Redesigning a minibinder against a DUF2247 domain-containing protein

The target is a DUF2247 domain-containing protein from Pseudomonadota.

Target sequence: MIQAVFERIAKHGLTDWAVLLQGVCGIPSLLERLPTSCVENFANAELEKVAGNNPLLDVIVSLANDRDLPVSELCPQLQKMSEFQNADMQRARRIWRAVALEELLTNLDSDPLYGLIKLSEFWSSWEWPADAPLSMIPGAVTLPQHQYHSASNYDHVIHEHEQWLKDELAALNCRKAST

Starting binder: MSEEEREEELKRLARVAKRQQKLLEKIQERINELENNPDASTEQVVDLFNLYVRLKAAFDKRFRRKLRRLRR

Predicted structure:
């Protein structure tokens, strides 16, 4: 699951050291940990474009070649790289959330009951943020339960999430360009 | 360490060394391209040369360390 989400993040061009730090070292909303081979692959790609005077070159080399480092040694190095790059930890959290939602929507159950439960569980795991889609804000929707679980409401909720996702990914790409 | 484990580690070491050599060759090719480009600055060439030297030193140091482990 988490590696598929990470591959989607990479496809969007949104990978940075903060994204790797959160995937490997964890945040509450991510139930799995990213394999350390993903760090190795990213570090090798970074070595092709790093400046010759980069003071953290040895850290990148270690991350690129030491697949078997324990998390206790790996996480401080990822933290150091994130700080050097001035990587935005809140943006990285939003990247994980947005792309995890994209993966969920791609695999969502056609049955409205199970699909709506999965969407609710997703937003619960991300602590019901104020910027969630309207249908996921407590008290915002006042449909009778049979109508809430209808196919037409489910289609509406899915479309709402797809639009939310489009807007969120656009915002994340725009902030990347401001540096 | 068993004979099979030693052989697998040697194969891994060879794969890493090959990847490292390809990276150094790529950097060398970029240096050669810049040296033949009249629009390239000396700073660009020095930057890539410094990268090459530092990477080669780091790769050689790590290679020697791993060979010592295999002799134990």
């Amino acid at each position: 699951m988490i590696q598929a989400v990470f591959e989607r993040i990479a496809k969007h061009g949104l990978t940075d050291w903060a994204v790797l730090l959160q995937g490997v070292c964890g945040i509450p909303s991510l139930l799995e940990r990213l394999p350390t081979s993903c760090v190795e692959n990213f570090a090798n790609a970074e070595l092709e474009k790093v400046a010759g005077n980069n003071p953290l070159l040895d850290v990148i080399v270690s991350l690129a070649n030491d697949r078997d480092l324990p998390v206790s040694e790996l996480c401080p190095q990822l933290q150091k790289m994130s700080e050097f790059q001035n990587a935005d930890m809140q943006r990285a959290r939003r990247i994980w959330r947005a792309v995890a939602l994209e993966e969920l929507l791609t695999n969502l159950d056609s049955d409205p009951l199970y699909g709506l439960i999965k969407l609710s569980e997703f937003w619960s795991s991300w602590e019901w943020p104020a910027d969630a889609p309207l249908s996921m804000i407590p008290g915002a929707v006042t449909l009778p339960q049979h109508q809430y679980h209808s196919a037409s409401n489910y289609d509406h909720v899915i479309h709402e999430h797809e639009q939310w996702l489009k807007d969120e990914l656009a915002a994340l790409n725009c902030r990347k360009a401001s540096t | 360490m068993s004979e099979e484990e030693r052989e697998e580690e040697l194969k891994r070491l060879a794969r890493v060394a090959k990847r490292q050599q390809k990276l150094l060759e790529k950097i060398q090719e970029r240096i050669n391209e810049l040296e033949n480009n009249p629009d390239a600055s000396t700073e660009q060439v020095v930057d890539l040369f410094n990268l090459y030297v530092r990477l080669k030193a780091a790769f050689d140091k790590r290679f020697r360390r791993k060979l010592r482990r295999l002799r134990r």

No experiment stands behind what follows: the structures and binding outcomes are all predictions.

Variant 1. Consider R12Y, in the binder's first helix, where the arginine lies near the like charge of target R67. Relative to the starting design, predicted affinity is raised. The tyrosine rests against target E40 and R67 and hydrogen-bonds to E40 and the backbone of N65 and R67, while binder E9 gains a salt bridge to R67. Trading repulsion for a ring that both packs and hydrogen-bonds probably explains the gain. This becomes the running best.

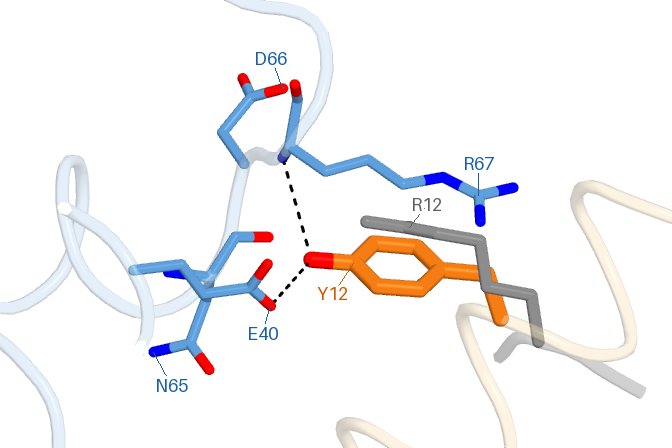
R12Y beside target E40, N65, D66 and R67, with the old side chain gray, the new one orange and target residues blue. Here and below, any dashes link polar atoms that lie close in one sampled model; the text follows the consensus of the predictions, so the two can differ.

Variant 2. Q20T and L51V come together. Q20 grazes target N65, while L51, in the second helix, nestles against target V50, G52 and L57. Predicted binding trails the running best by a wide margin. T20 still grazes N65, but V51 falls short of target L57, and binder L55 and F59 lose their contacts with target L57 and V61, respectively. Disturbed hydrophobic packing is the likely cost, though neither mutation is isolated.

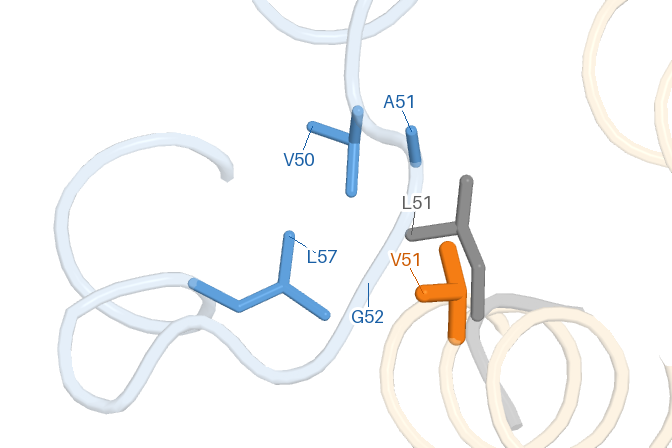
L51V with target V50, A51, G52 and L57.

Variant 3. Y12Q replaces the tyrosine lying against target E40 and R67. In this variant, predicted recognition of the target is poorer than in the running best. Glutamine only brushes R67, and binder E9 loses its salt bridge. A flexible amide apparently cannot stand in for the phenolic ring.

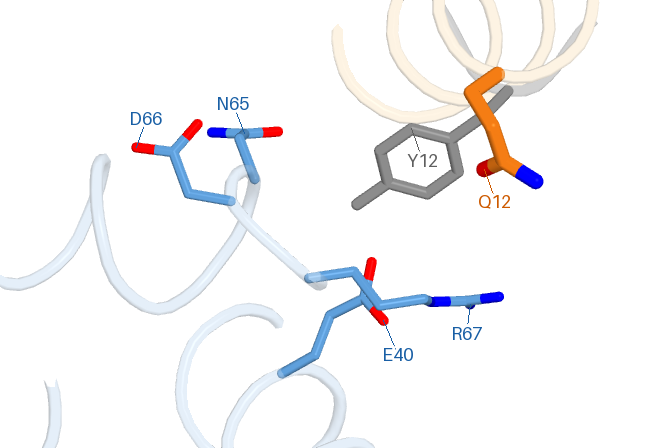
Y12Q with target E40, N65, D66 and R67.

Variant 4. Consider D47E with R54K, both in the second helix. D47 hydrogen-bonds to the backbone of target G52; R54 bonds to that of G52 and N54 and leans on L57. Predicted affinity is sharply lowered. E47 makes no lasting contact, and K54 only skims target N53 and L57. Both charges are preserved, so this target loop seems to demand a particular side-chain length and bonding geometry.

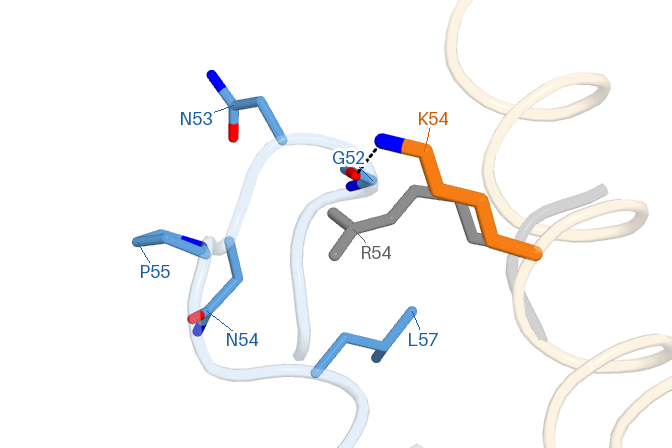
R54K with target G52, N53, N54, P55 and L57.

Variant 5. D47P changes only the aspartate that bonds to the backbone of target G52. Modelled binding trails the running best. Proline scarcely reaches G52 and has no polar side chain to offer it. The lost hydrogen bond is a plausible cause, although proline may also strain the helix.

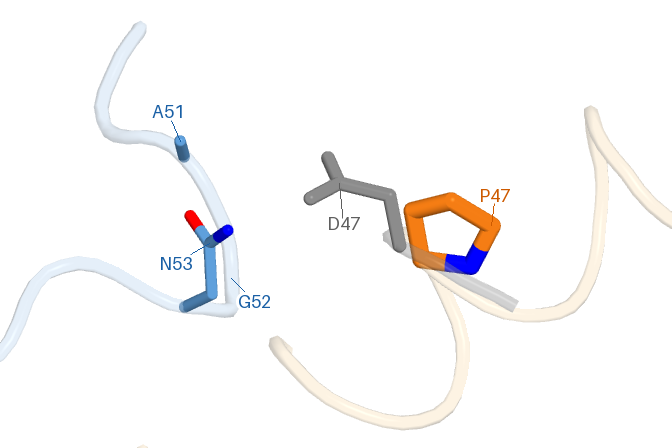
D47P with target A51, G52 and N53.

Variant 6. Q20M and L51A alter the glutamine near target N65 and the leucine against target V50, G52 and L57. Predicted recognition is far poorer than in the running best. The binder cannot be placed reliably, so there are no new contacts to read. Alanine would be expected to leave a hydrophobic gap, but the methionine may contribute too.

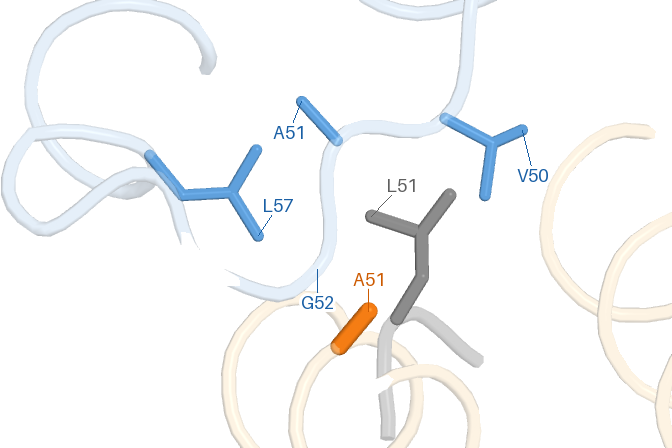
L51A with target V50, A51, G52 and L57.

Variant 7. Consider E9K with Y12F. E9 pairs with target R67 but sits near the like charge of D68, and Y12 hydrogen-bonds to target E40 and the backbone of N65 and R67. Predicted affinity is lowered. K9 only grazes D68, and F12 keeps the packing against R67 without any hydrogen bonds. Either the missing hydroxyl or the lost salt bridge could be responsible.

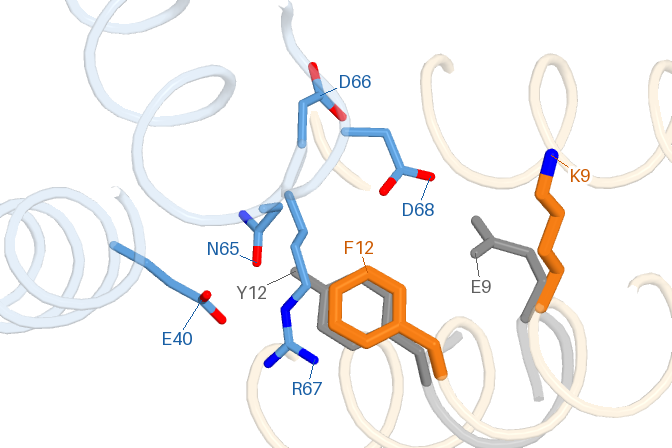
Y12F and E9K with target E40, N65, D66, R67 and D68.

Variant 8. Y12E puts an acid in place of the ring between target E40 and R67. Computed binding falls behind the running best. E12 forms a salt bridge with R67, but it also approaches the like charge of E40, and binder E9 loses its own bridge. With opposite target charges flanking this site, a charge of either sign probably meets some repulsion.

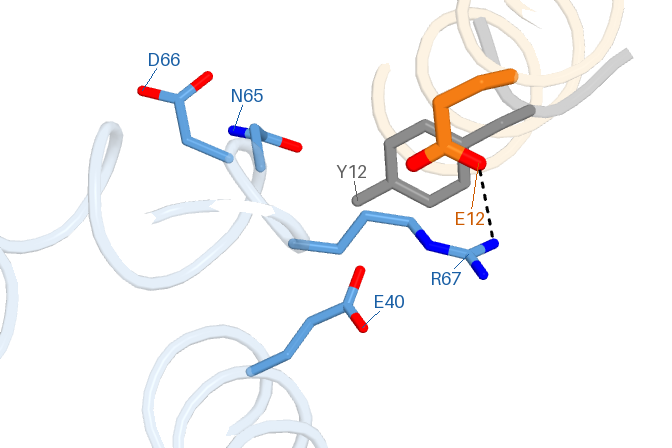
Y12E with target E40, N65, D66 and R67.

Variant 9. Q20L and D47H replace the glutamine grazing target N65 and the aspartate bonded to target G52. Predicted recognition is much poorer, and no trustworthy binding arrangement emerges. The result fits a need for aspartate at binder position 47, but cannot separate that from an effect at 20.

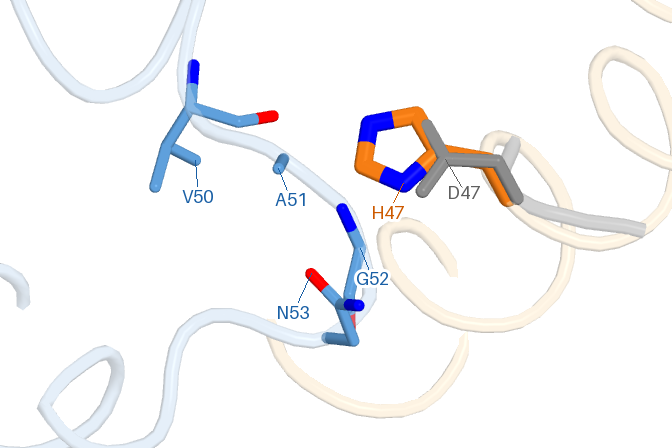
D47H, with the variant overlaid on the earlier design's pose, beside target V50, A51, G52 and N53.

Variant 10. Consider Q20F with K66T. Q20 lies at the edge of target N65, and K66, late in the second helix, forms a salt bridge with target D66. Predicted affinity drops steeply. Neither new residue holds a contact, and binder L51 and F59 lose touch with target V50 and V61, respectively. The lost bridge may matter, as may a shift in how the helices sit.

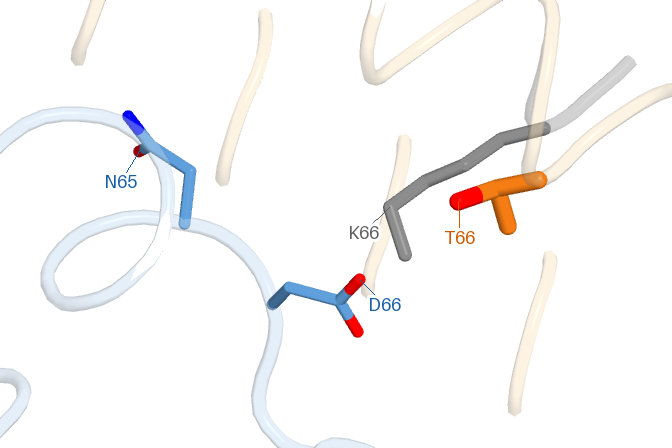
K66T with target N65 and D66.

Variant 11. E9D shortens the acid paired with target R67, and R54L replaces the arginine bonded to the backbone of target G52 and N54. Predicted binding trails far behind the running best, and the binder's position is uncertain. Leucine cannot donate those hydrogen bonds, which makes R54L the likelier cause, though E9D is not excluded.

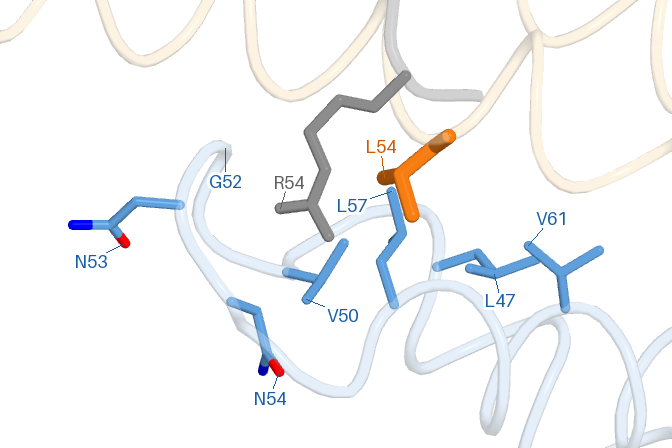
R54L, with the variant overlaid on the earlier design's pose, beside target L47, V50, G52, N53, N54, L57 and V61.

Variant 12. E9K is now paired with N50T. E9 sits between target R67 and D68, and N50 makes only glancing contact with target G52. Predicted recognition is improved over the running best. T50 settles against G52, while K9 brushes D68. Closer packing and relief of acid-to-acid repulsion could each help, and the result points toward Y12F as the liability in variant 7. Both mutations are carried forward.

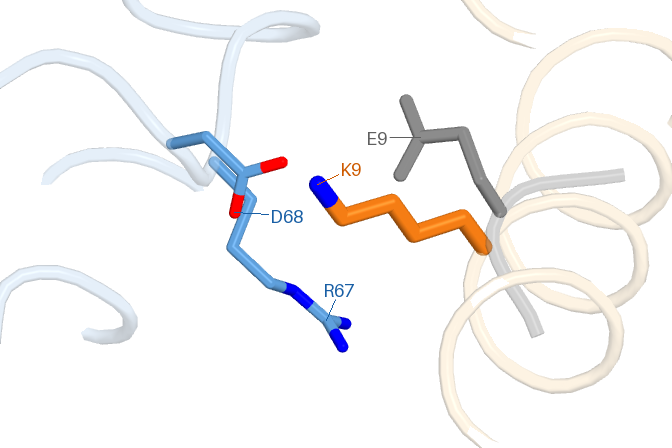
E9K with target R67 and D68.

Variant 13. Consider A58L with R62F, in the second helix. A58 touches target V61, while R62 rests on target S62 and forms a salt bridge with D66. Predicted affinity is raised. L58 spreads across target L57, D58 and V61, F62 lies against target N65 and D66, and binder R65 gains a bridge to D66. The added nonpolar contact plausibly accounts for the gain, and the pair joins the running best.

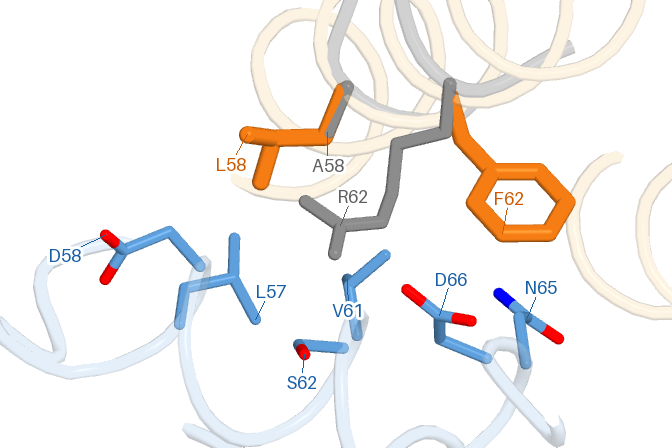
R62F and A58L with target L57, D58, V61, S62, N65 and D66.

Variant 14. F62Q removes the ring lying against target N65 and D66. Predicted binding resembles that of the running best. Glutamine only skims target V61, S62 and N65, so the ring seems dispensable, which hints that L58 supplied much of the preceding gain. The running best keeps F62.

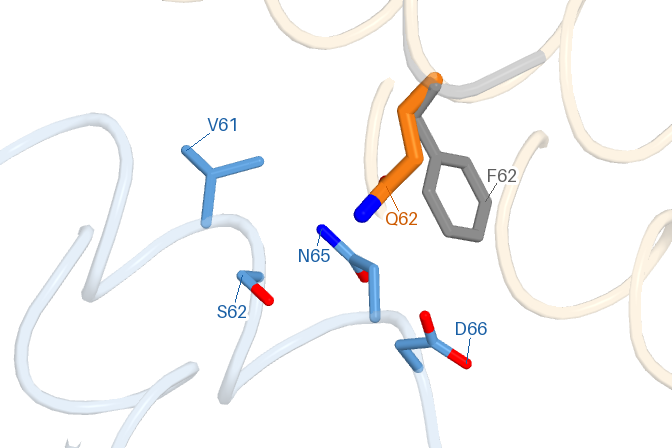
F62Q with target V61, S62, N65 and D66.

Variant 15. Y12Q is combined with L23V in the first helix. Y12 engages target E40, N65 and R67, and L23 lies against target L47 and E48. Predicted recognition is poorer than in the running best. V23 keeps its partners, but Q12 holds none, and binder R19 loses its hydrogen bonds to target N44, A64 and N65 while gaining one to N41. Since Y12Q was unfavorable alone, it is probably at least part of the cause.

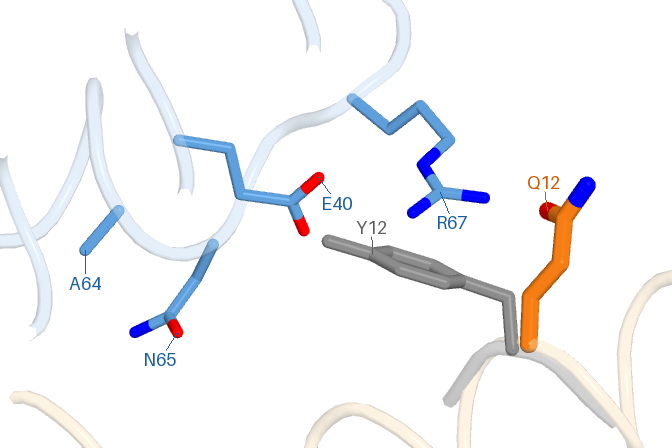
Y12Q with target E40, A64, N65 and R67.

Variant 16. Consider R54Q, alone at the arginine that bonds to the backbone of target G52 and N54 and leans on L57. Predicted affinity is lowered. Glutamine makes only faint contact with G52 and L57. Taken with the lysine and leucine variants, this suggests the loop needs both arginine's reach and the hydrogen-bond donors of its guanidinium group.

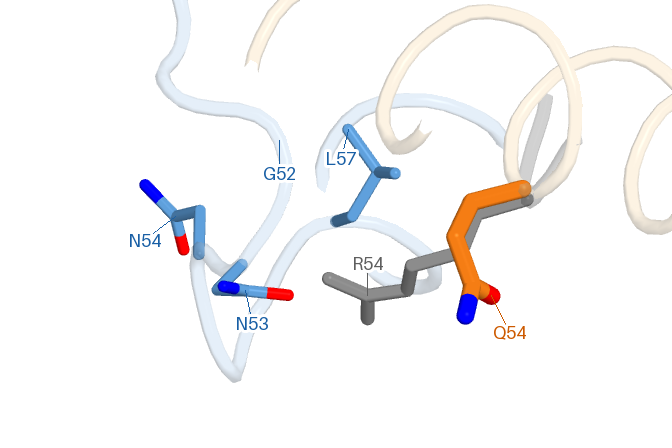
R54Q with target G52, N53, N54 and L57.

Variant 17. V16L and K66Y come together. V16 rests against target N65, and K66 now forms salt bridges with target D66 and D68. Modelled binding is about level with the running best. L16 keeps the N65 contact, Y66 packs against and hydrogen-bonds to D68, and binder R69 picks up both aspartates, while binder Y12, R19 and R65 each give up a polar contact. Gains and losses appear to cancel, and neither mutation is kept.

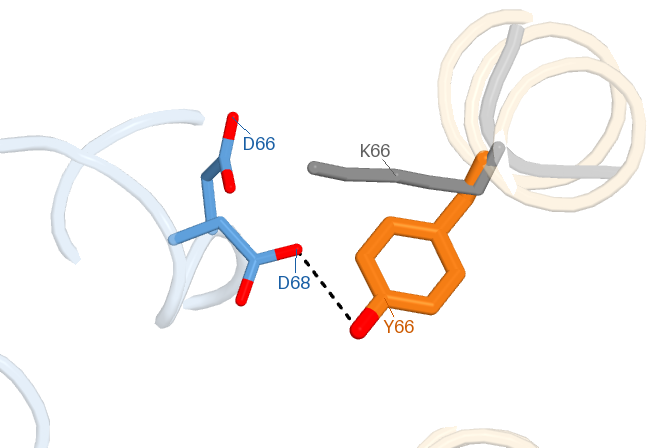
K66Y with target D66 and D68.

Variant 18. L55V and F62Y change the leucine against target L57 and the ring against target N65 and D66. Predicted recognition is far poorer than in the running best. V55 still touches L57, and Y62 adds a hydrogen bond to the backbone of N65, although binder L51 loses target V50 and binder K66 loses target D68. These contacts do not readily explain so large a drop. Because position 62 tolerated glutamine, I suspect the shorter, beta-branched valine, which suits a helix less well.

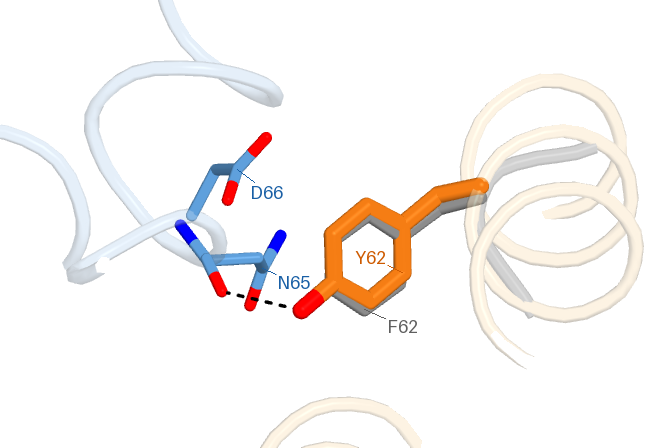
F62Y with target N65 and D66.

The best design overall is variant 13, carrying E9K, R12Y, N50T, A58L and R62F. It is predicted to bind far better than the starting design, with a confidently modelled interface.

Final binder: MSEEEREEKLKYLARVAKRQQKLLEKIQERINELENNPDASTEQVVDLFTLYVRLKALFDKFFRRKLRRLRR

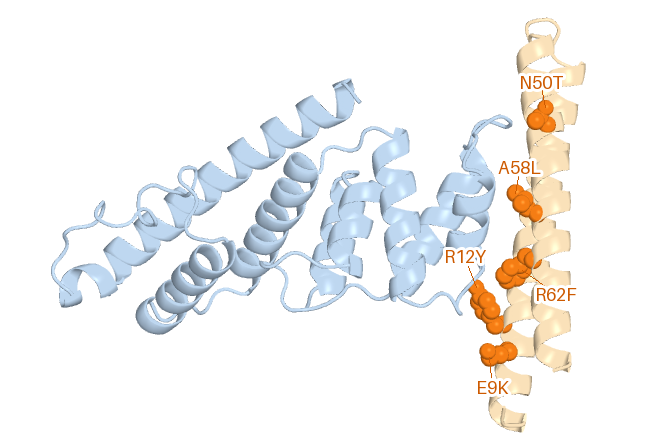
The whole final complex, with the target pale blue, the binder pale orange and side chains that differ from the start as orange spheres.

On the binder's first helix, the predictions favor tyrosine at 12, neutral and able to pack and hydrogen-bond between target E40 and R67. Arginine, glutamate and glutamine all fare worse there, and phenylalanine probably does too. Binder R19, bonding to target E40, N44, A64 and N65, and K26 and R30, engaging target E48, also carry the modelled interface but were never varied. Binder L23 supplies packing against target L47 and E48.

On the second helix, the predictions favor D47 and R54 to hold the backbone of the target's G52 loop, with T50 packed alongside. They also favor large hydrophobic side chains, binder L51, L55, L58 and F59, over target V50, L57 and V61. Basic residues such as binder K9, R65 and K66 complement target D66 and D68, though positions 62 and 66 allow some latitude.

The changes to avoid are replacing Y12, D47 or R54, even with similar residues, and probably shortening L51 or L55. Binder Q20 also deserves caution: every variant that changed it is predicted to bind far worse, but each carried a second mutation.